Scientist: The target is aminoglycoside 6'-N-acetyltransferase I from Alkalibacterium. The site is an exposed strand edge flanked by helices and loops.

Target sequence: MKQIFVDVFSAEPWNDKWVDDAQVDSYLKDLTDYGNTLSFVLVDESDAVIGGALGYVTNWWEGREYYIKEFFVKESEQKQGLGSFFMKELSVHLKTLEIDYITLVTDYSVPAFSFYKKNGFKESTETAFMVRRIPD

Starting minibinder, 82 residues: MSEKNLYLFEFTFLPEGRGVINVYDLNDDDDDSSLSPKATIRWRKEDGEDVFELEDASSGETQLFSSLKEAFKAAREILKSQ

Backbone model:
């Protein structure tokens, strides 16, 4: 089952995204081993994968949220509004699953930041993402 | 926006090595495309072997496969025939 998911995301066009197969295997196993994983692949009529979202669902007392671990659109499609279309369709579909929130973490300095802002994401000003390296 | 037919493959992993892949047609504007899949692949283990059951939503017919690749191929043929 975990290997089945890995096999799908290791094929074209996804295979150009990763440095090697072991990296892909480890990353996808982390997504699939914990349950509540919900992932999407956008496919065109030529059977080409042109976008995807990898993530999982969390439950909260105010509703359910979909945390996006990875969101991507094939580079040749990025200038044609495919990203915004996919986000819209994903949002509509998530709503039918009674999921009311989409959350993610991204860097200020990457183009994706402005993409998410244009697509209705609001930056949190009251919470922080906290990181600590575990000492050797 | 492109006028191409687009399909959404939704992957849900379940306990004990099971899973579901629902396939939706995003270019279908009726309520069925937004509320129900055109095809569903359910995978499980039987006697230590993987089984992939493909269901055609329009006919209710099912097909069994021993590989996910073949189940995907059959699912895409269902969508093309509709």

How do they meet?

Colleague: The binder's first strand pairs with the target's through backbone hydrogen bonds to target Ser39, Val41 and Val43, with side chains reaching hydrophobic patches on both faces of the sheet. All structures and binding effects here are computed, not measured.

Scientist: The first trial swaps binder Met1 to Gln, Glu10 to Trp and Tyr24 to Arg. Met1 touches target Leu82 and Phe85, Glu10 meets target Leu38, Phe40 and His93, and Tyr24 shares that histidine.

Colleague: The calculation disfavors the set. Gln1 loses its contacts, Trp10 leaves target Leu38, and Arg24 trades the histidine for a salt bridge with target Glu89. Lost packing may outweigh that bridge, but no swap is isolated.

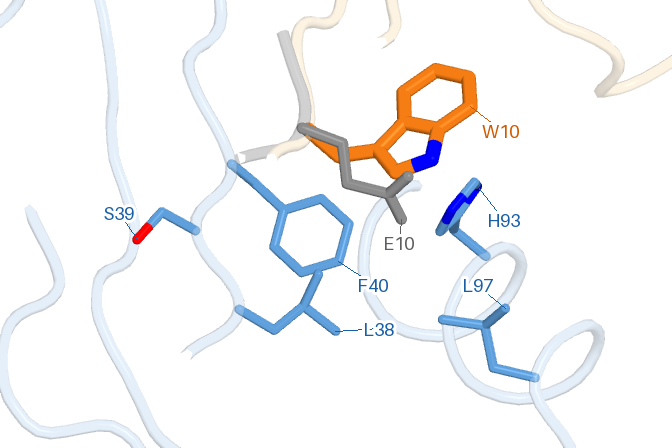
Binder Glu10 to Trp near target Leu38, Phe40 and His93, with the old side chain gray, the new orange and target residues blue. Here and below, any dashes link polar atoms that lie close in one sampled model; only those that persist from model to model count as bonds in the text.

Scientist: What about Leu26 to Ile with Trp43 to Asp? Leu26 grazes target Leu42, Phe85 and Glu89, while Trp43 rests against target Met1 and Ile4.

Colleague: Predicted binding hardly changes, so the starting design remains the current lead. Ile26 settles against target Leu42 and Glu89, while Asp43 keeps only target Met1. The effects may cancel.

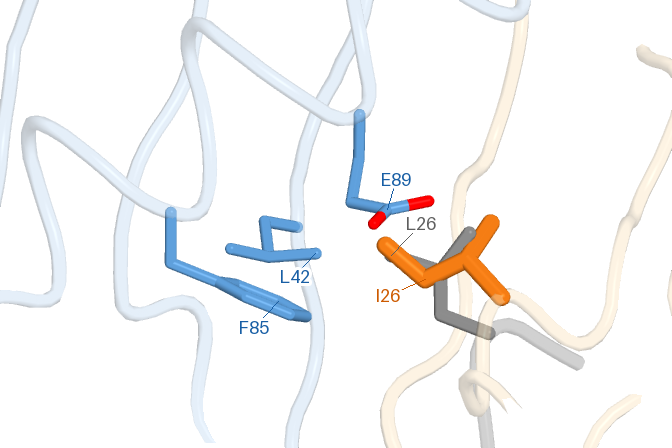
Binder Leu26 to Ile beside target Leu42, Phe85 and Glu89.

Scientist: Next are Asn5 to Val, Tyr7 to Glu and Glu10 to Gln. Asn5 touches target Glu45, Tyr7 touches target Asp44, and Glu10 hydrogen-bonds to target His93.

Colleague: That is a predicted loss. The backbone pairing survives, but position 7 leaves target Asp44 and position 10 leaves target His93. Glu7 may also be repelled by the target's acidic loop.

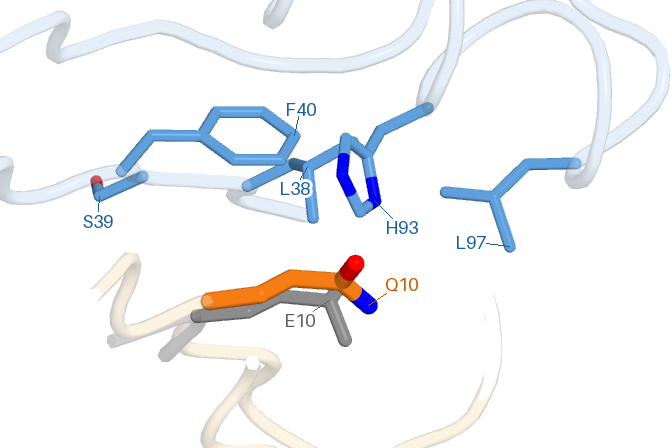
Binder Glu10 to Gln near target Leu38, Phe40 and His93.

Scientist: And Ser2 to Asn? This loop serine has no lasting contact with the target.

Colleague: The prediction is essentially unchanged. Asparagine finds no partner either, which probably explains it, and serine stays.

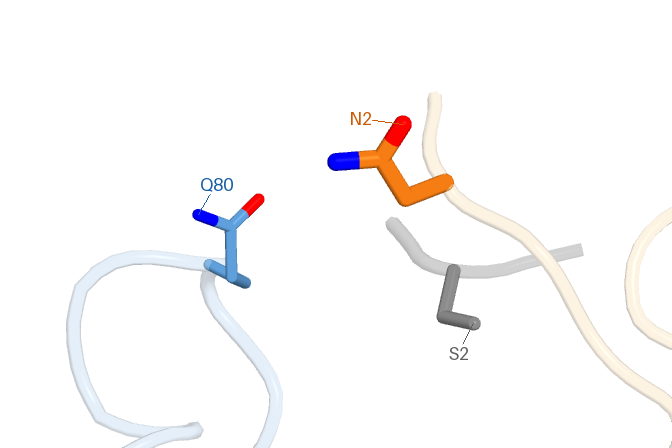
Binder Ser2 to Asn with target Gln80.

Scientist: Now Glu10 to Pro, Phe11 to Ile and Phe13 to Asp, all in the pairing strand. Glu10 faces target Phe40 and His93, Phe11 touches target Phe5, Val8, Phe9, Ser39 and Val41, and Phe13 meets target Met1, Phe5 and Thr32.

Colleague: They are predicted to weaken binding greatly. The binder cannot be placed reliably, so its new contacts are unknown. Proline lacks a backbone NH and could distort the strand, though any of the swaps may contribute.

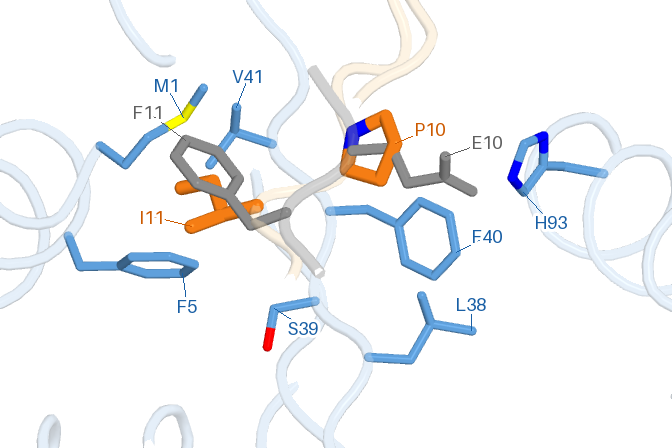
Binder Phe11 to Ile and Glu10 to Pro near target Phe5, Ser39, Phe40 and His93.

Scientist: Another trial combines Met1 to Gln, Phe13 to Pro and Leu68 to Val. The first two have the contacts already described, and Leu68, in the binder's helix, touches target Ile4 and Val8.

Colleague: This is a predicted gain, and all three enter the current lead. Pro13 meets target Gly35 and Thr37, Val68 meets target Ile4 and Asp7, and Gln1 is unengaged. Proline may suit this spot beyond the paired stretch, but the credit belongs to the set.

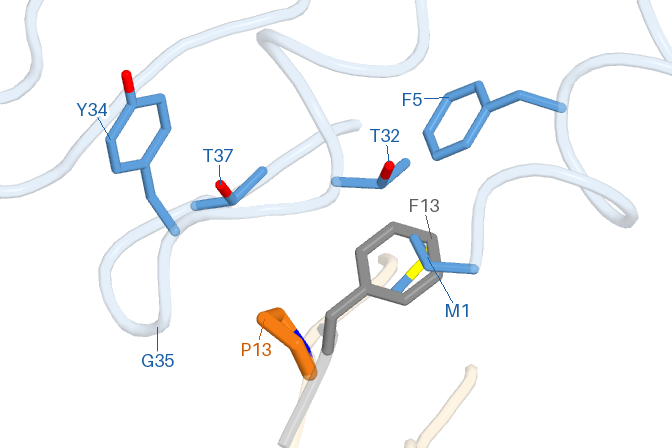
Binder Phe13 to Pro near target Phe5, Thr32, Gly35 and Thr37.

Scientist: What of Gln1 to Met with Leu35 to Ser? Gln1 has no partner, and Leu35, in a loop, touches target Thr96.

Colleague: The calculation finds little difference, and neither is kept. Met1 does not recover its earlier contacts and Ser35 lets go of the target, suggesting that neither position contributes much here.

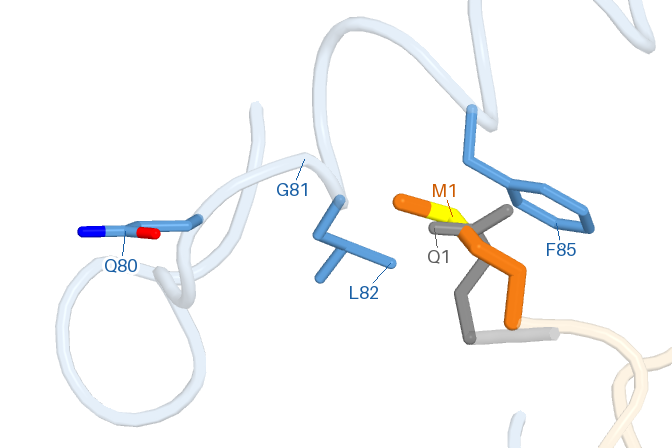
Binder Gln1 to Met near target Leu82 and Phe85, with the old binder laid onto the new pose.

Scientist: And Leu6 to Phe alone? That strand leucine lies against target Asp44 and Phe85.

Colleague: Predicted binding stays level, and leucine remains. The ring also reaches target Leu42, Ile50 and Leu82, so there seems to be room, but the wider contact brings no evident benefit.

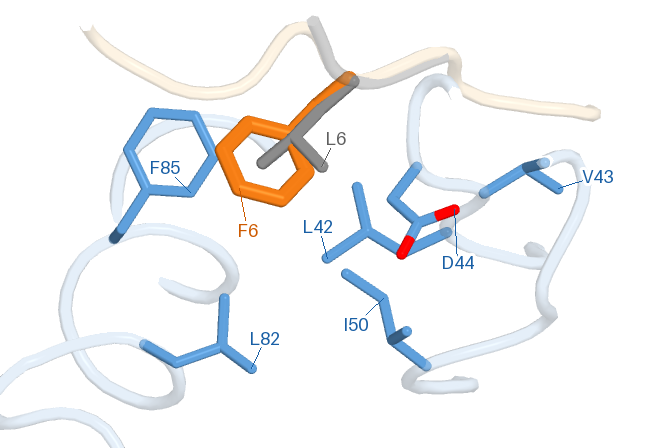
Binder Leu6 to Phe among target Leu42, Asp44, Ile50, Leu82 and Phe85.

Scientist: Next come Leu8 to Gly, Glu10 to Asp and Phe52 to Tyr. Leu8 and Glu10 flank target Phe40, and Phe52, in the fourth strand, touches target Ile4.

Colleague: The predicted loss is large, with no dependable model of the complex. Glycine removes a hydrophobic side chain, and both it and aspartate are poor strand formers, so the paired edge may loosen.

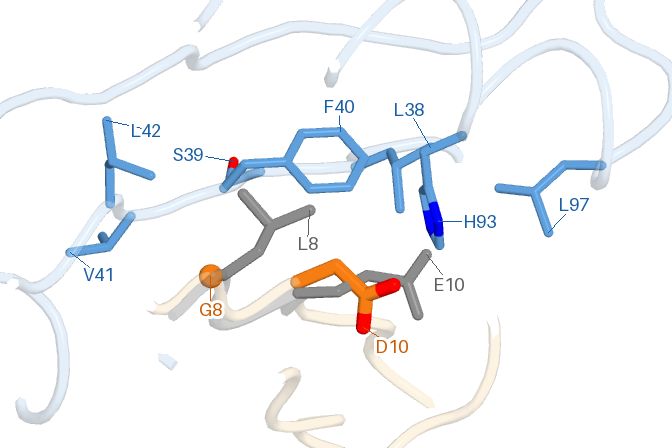
Binder Glu10 to Asp and Leu8 to Gly near target Phe40 and His93, with the variant laid onto the earlier design's pose.

Scientist: What happens with Lys80 to Asp? This helix lysine forms a salt bridge with target Asp47.

Colleague: The variant is predicted to bind more tightly and becomes the current lead. Asp80 has no lasting partner, but binder Lys73 takes over the bridge and binder Phe9 gains contact with target Val41. Reversing the charge may favor a better-placed bridge.

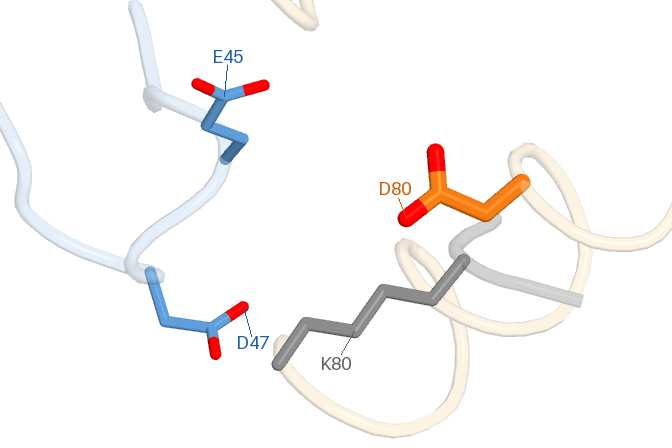
Binder Lys80 to Asp with target Glu45 and Asp47.

Scientist: Then Thr12 to Ile, Arg18 to Trp and Arg76 to Lys? Thr12 brushes target Met1 and Leu38, Arg18 brushes that methionine, and helix residue Arg76 touches target Glu45 and bridges to target Asp47.

Colleague: The set is strongly disfavored by the calculation. Ile12 and Trp18 stay peripheral, while Lys76 keeps the bridge and adds hydrogen bonds to the target backbone at Asp44 and Glu45. Binder Phe11 and Pro13 lose some packing, which may matter, though the contacts don't fully explain so large a loss.

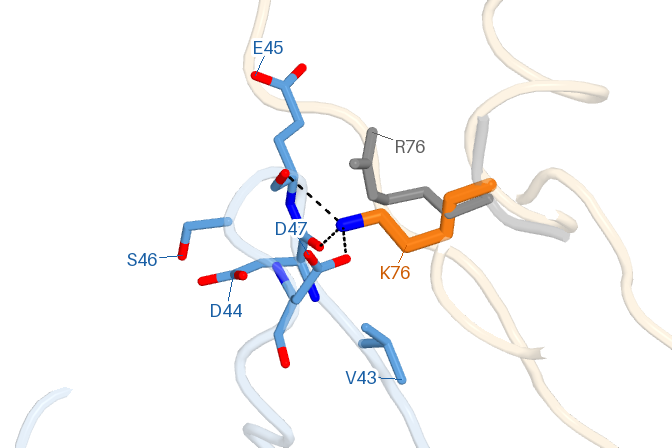
Binder Arg76 to Lys beside target Asp44, Glu45 and Asp47.

Scientist: How about Leu8 to Lys, Phe11 to His and Lys73 to Gln? Leu8 touches target Phe40 and His93, Phe11 now spans target Met1, Ile4, Phe5, Ser39 and Val41, and Lys73 bridges to target Asp47.

Colleague: This design is predicted to bind far more weakly. Lys8 keeps target Phe40 and hydrogen-bonds to target His93, His11 retains only target Phe5 and its backbone bond, and Gln73 loses the bridge. Polar side chains probably suit these hydrophobic patches poorly, and the missing bridge may add to the cost.

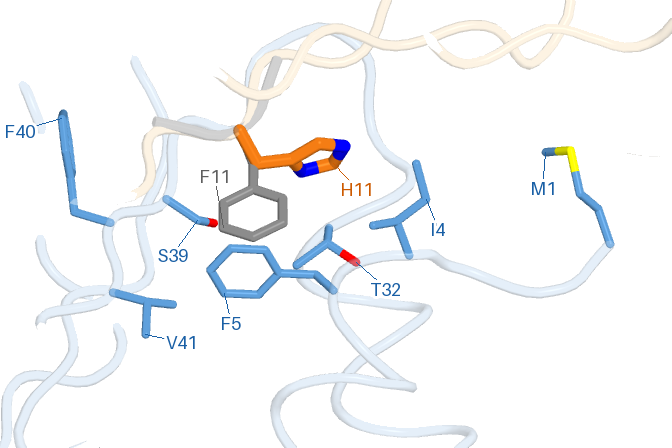
Binder Phe11 to His among target Met1, Ile4, Phe5, Ser39 and Val41.

Scientist: And Tyr24 to His, Phe52 to Met and Arg76 to Lys? Their respective target partners are His93, Ile4, and the loop holding Glu45 and Asp47.

Colleague: Together they are predicted to weaken binding. Each keeps its main partners, but binder Phe11 and Ile21 lose target Ile4, and Pro13 loses target Gly35. Both trials with Lys76 show similar losses, which casts suspicion on it without isolating it.

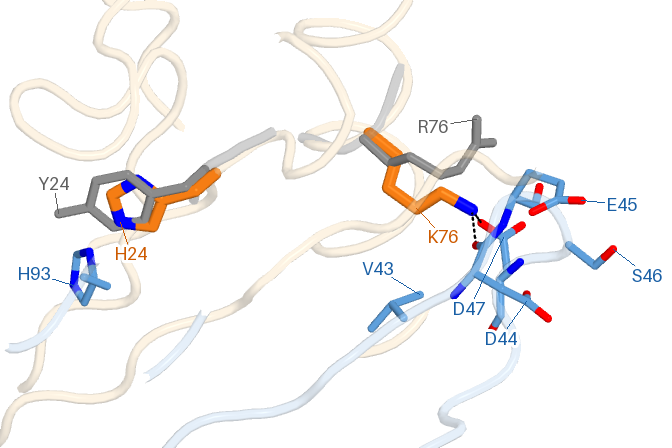
Binder Arg76 to Lys and Tyr24 to His with target Glu45, Asp47 and His93.

Scientist: Next is Phe11 to Ile with Asp28 to Met. Phe11 fills the patch around target Phe5, while Asp28 sits in a loop without a regular partner.

Colleague: The calculation favors the pair, and both join the current lead. Met28 reaches target Leu82 and Phe85, the patch binder Met1 once touched. Ile11 covers less but keeps target Phe5 and the backbone bond to target Ser39, and binder Phe72 meets target Val41. New hydrophobic burial may explain the gain. Isoleucine's presence here also suggests that the earlier loss involving it owed more to Pro10 or Asp13.

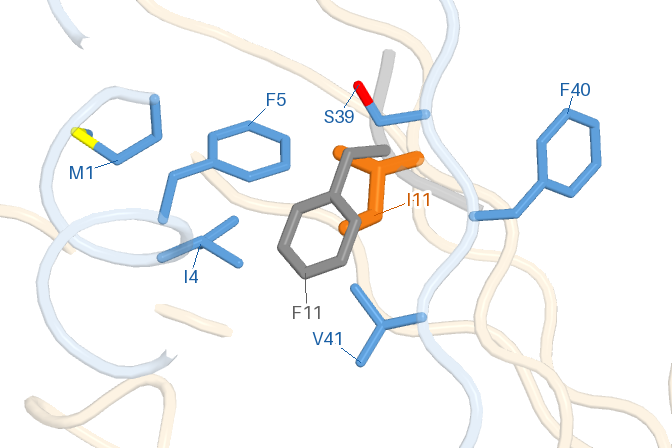
Binder Phe11 to Ile near target Ile4, Phe5, Ser39 and Val41.

Scientist: What about Asp31 to Leu and Asp50 to Asn? Loop residue Asp31 bridges to target Lys88, and strand residue Asp50 skims target Met1.

Colleague: There is no clear predicted change, so neither carries forward. Leu31 only grazes target Lys88, and Asn50 grazes target Gln3. That salt bridge seems to add little.

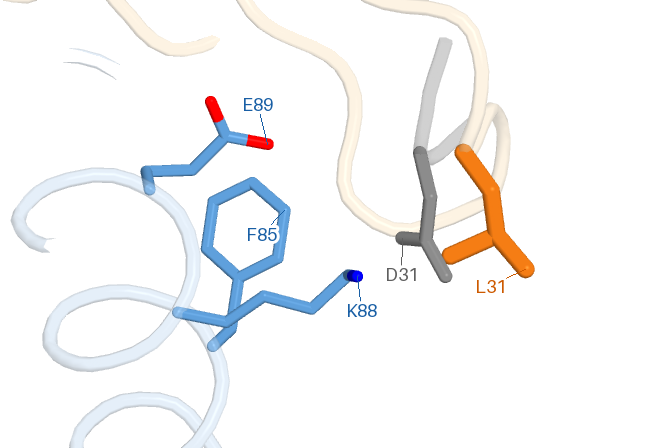
Binder Asp31 to Leu near target Phe85, Lys88 and Glu89.

Scientist: And Ile11 to Thr with Ser33 to Gly? Ile11 touches target Phe5 and Ser39, and Ser33, in a loop, just reaches target Glu89.

Colleague: A predicted loss follows. Thr11 keeps the backbone bond but exchanges its side-chain contacts for target Met1, and Gly33 is unengaged. Threonine is branched like isoleucine but smaller and polar, so lost hydrophobic contact is a plausible cause.

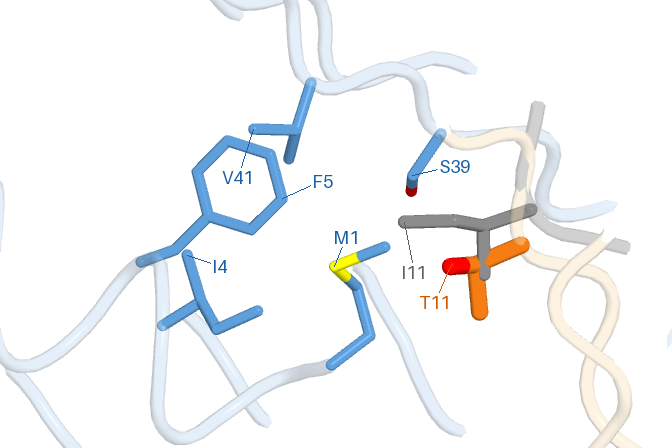
Binder Ile11 to Thr near target Met1, Phe5 and Ser39.

Scientist: How does Glu77 to Gln fare? This helix residue has no persistent target partner.

Colleague: It is neutral in the calculation and is not kept. Gln77 likewise stays off the target, so this charge probably matters little.

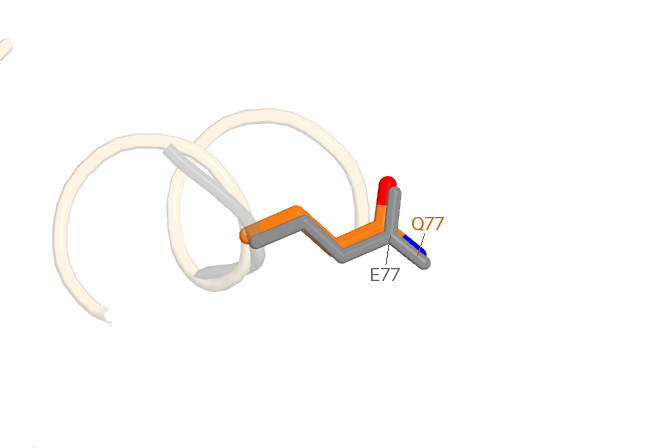
Binder Glu77 to Gln, with no target residue close enough to draw.

Scientist: And Glu10 to Gln by itself? In the current lead, Glu10 touches only target Phe40.

Colleague: Predicted binding is about the same, and glutamate stays. Gln10 touches target Leu38 and Phe40, so the charge appears dispensable. That points toward Val5 or Glu7 in the earlier loss, although Glu10 then had a hydrogen bond to lose.

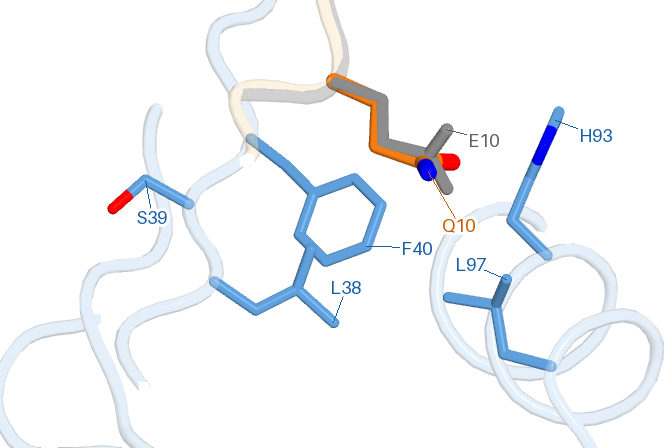
Binder Glu10 to Gln beside target Leu38, Phe40 and His93.

Scientist: Which design is best overall?

Colleague: The one carrying Met1 to Gln, Phe11 to Ile, Phe13 to Pro, Asp28 to Met, Leu68 to Val and Lys80 to Asp. It is predicted to bind far more tightly than the start, with a confidently modelled interface.

Final sequence: QSEKNLYLFEITPLPEGRGVINVYDLNMDDDDSSLSPKATIRWRKEDGEDVFELEDASSGETQLFSSVKEAFKAAREILDSQ

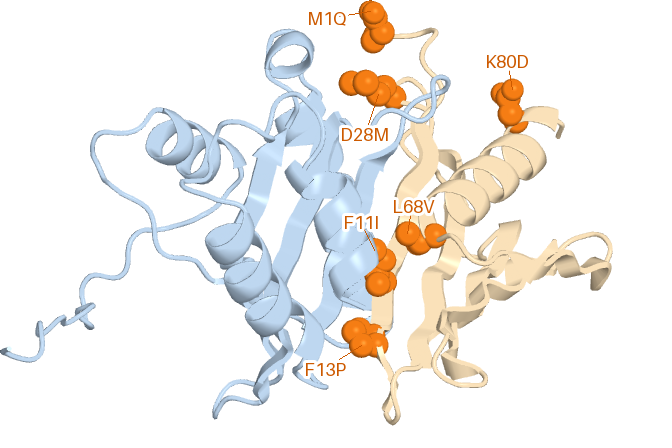
The whole final complex, with the target pale blue, the binder pale orange and side chains that differ from the start as orange spheres.

Scientist: So what does this target want from a binder?

Colleague: The predictions favor an intact edge strand, with binder positions 7, 9 and 11 pairing with target Val43, Val41 and Ser39. They favor hydrophobic side chains at binder 8 against target Phe40, at 11 against target Phe5, and at 6 and 28 around target Phe85. Proline fits at binder 13, and valine at 68 suffices against target Ile4. Near target Asp47, the favored helix has Lys73 and Arg76, with aspartate in place of lysine at 80.

They disfavor designs with glycine or proline within the paired stretch, polar residues at binder 8 or 11, or lysine at 76, though each of those warnings comes from combined swaps. Extra contacts alone do not ensure a predicted gain.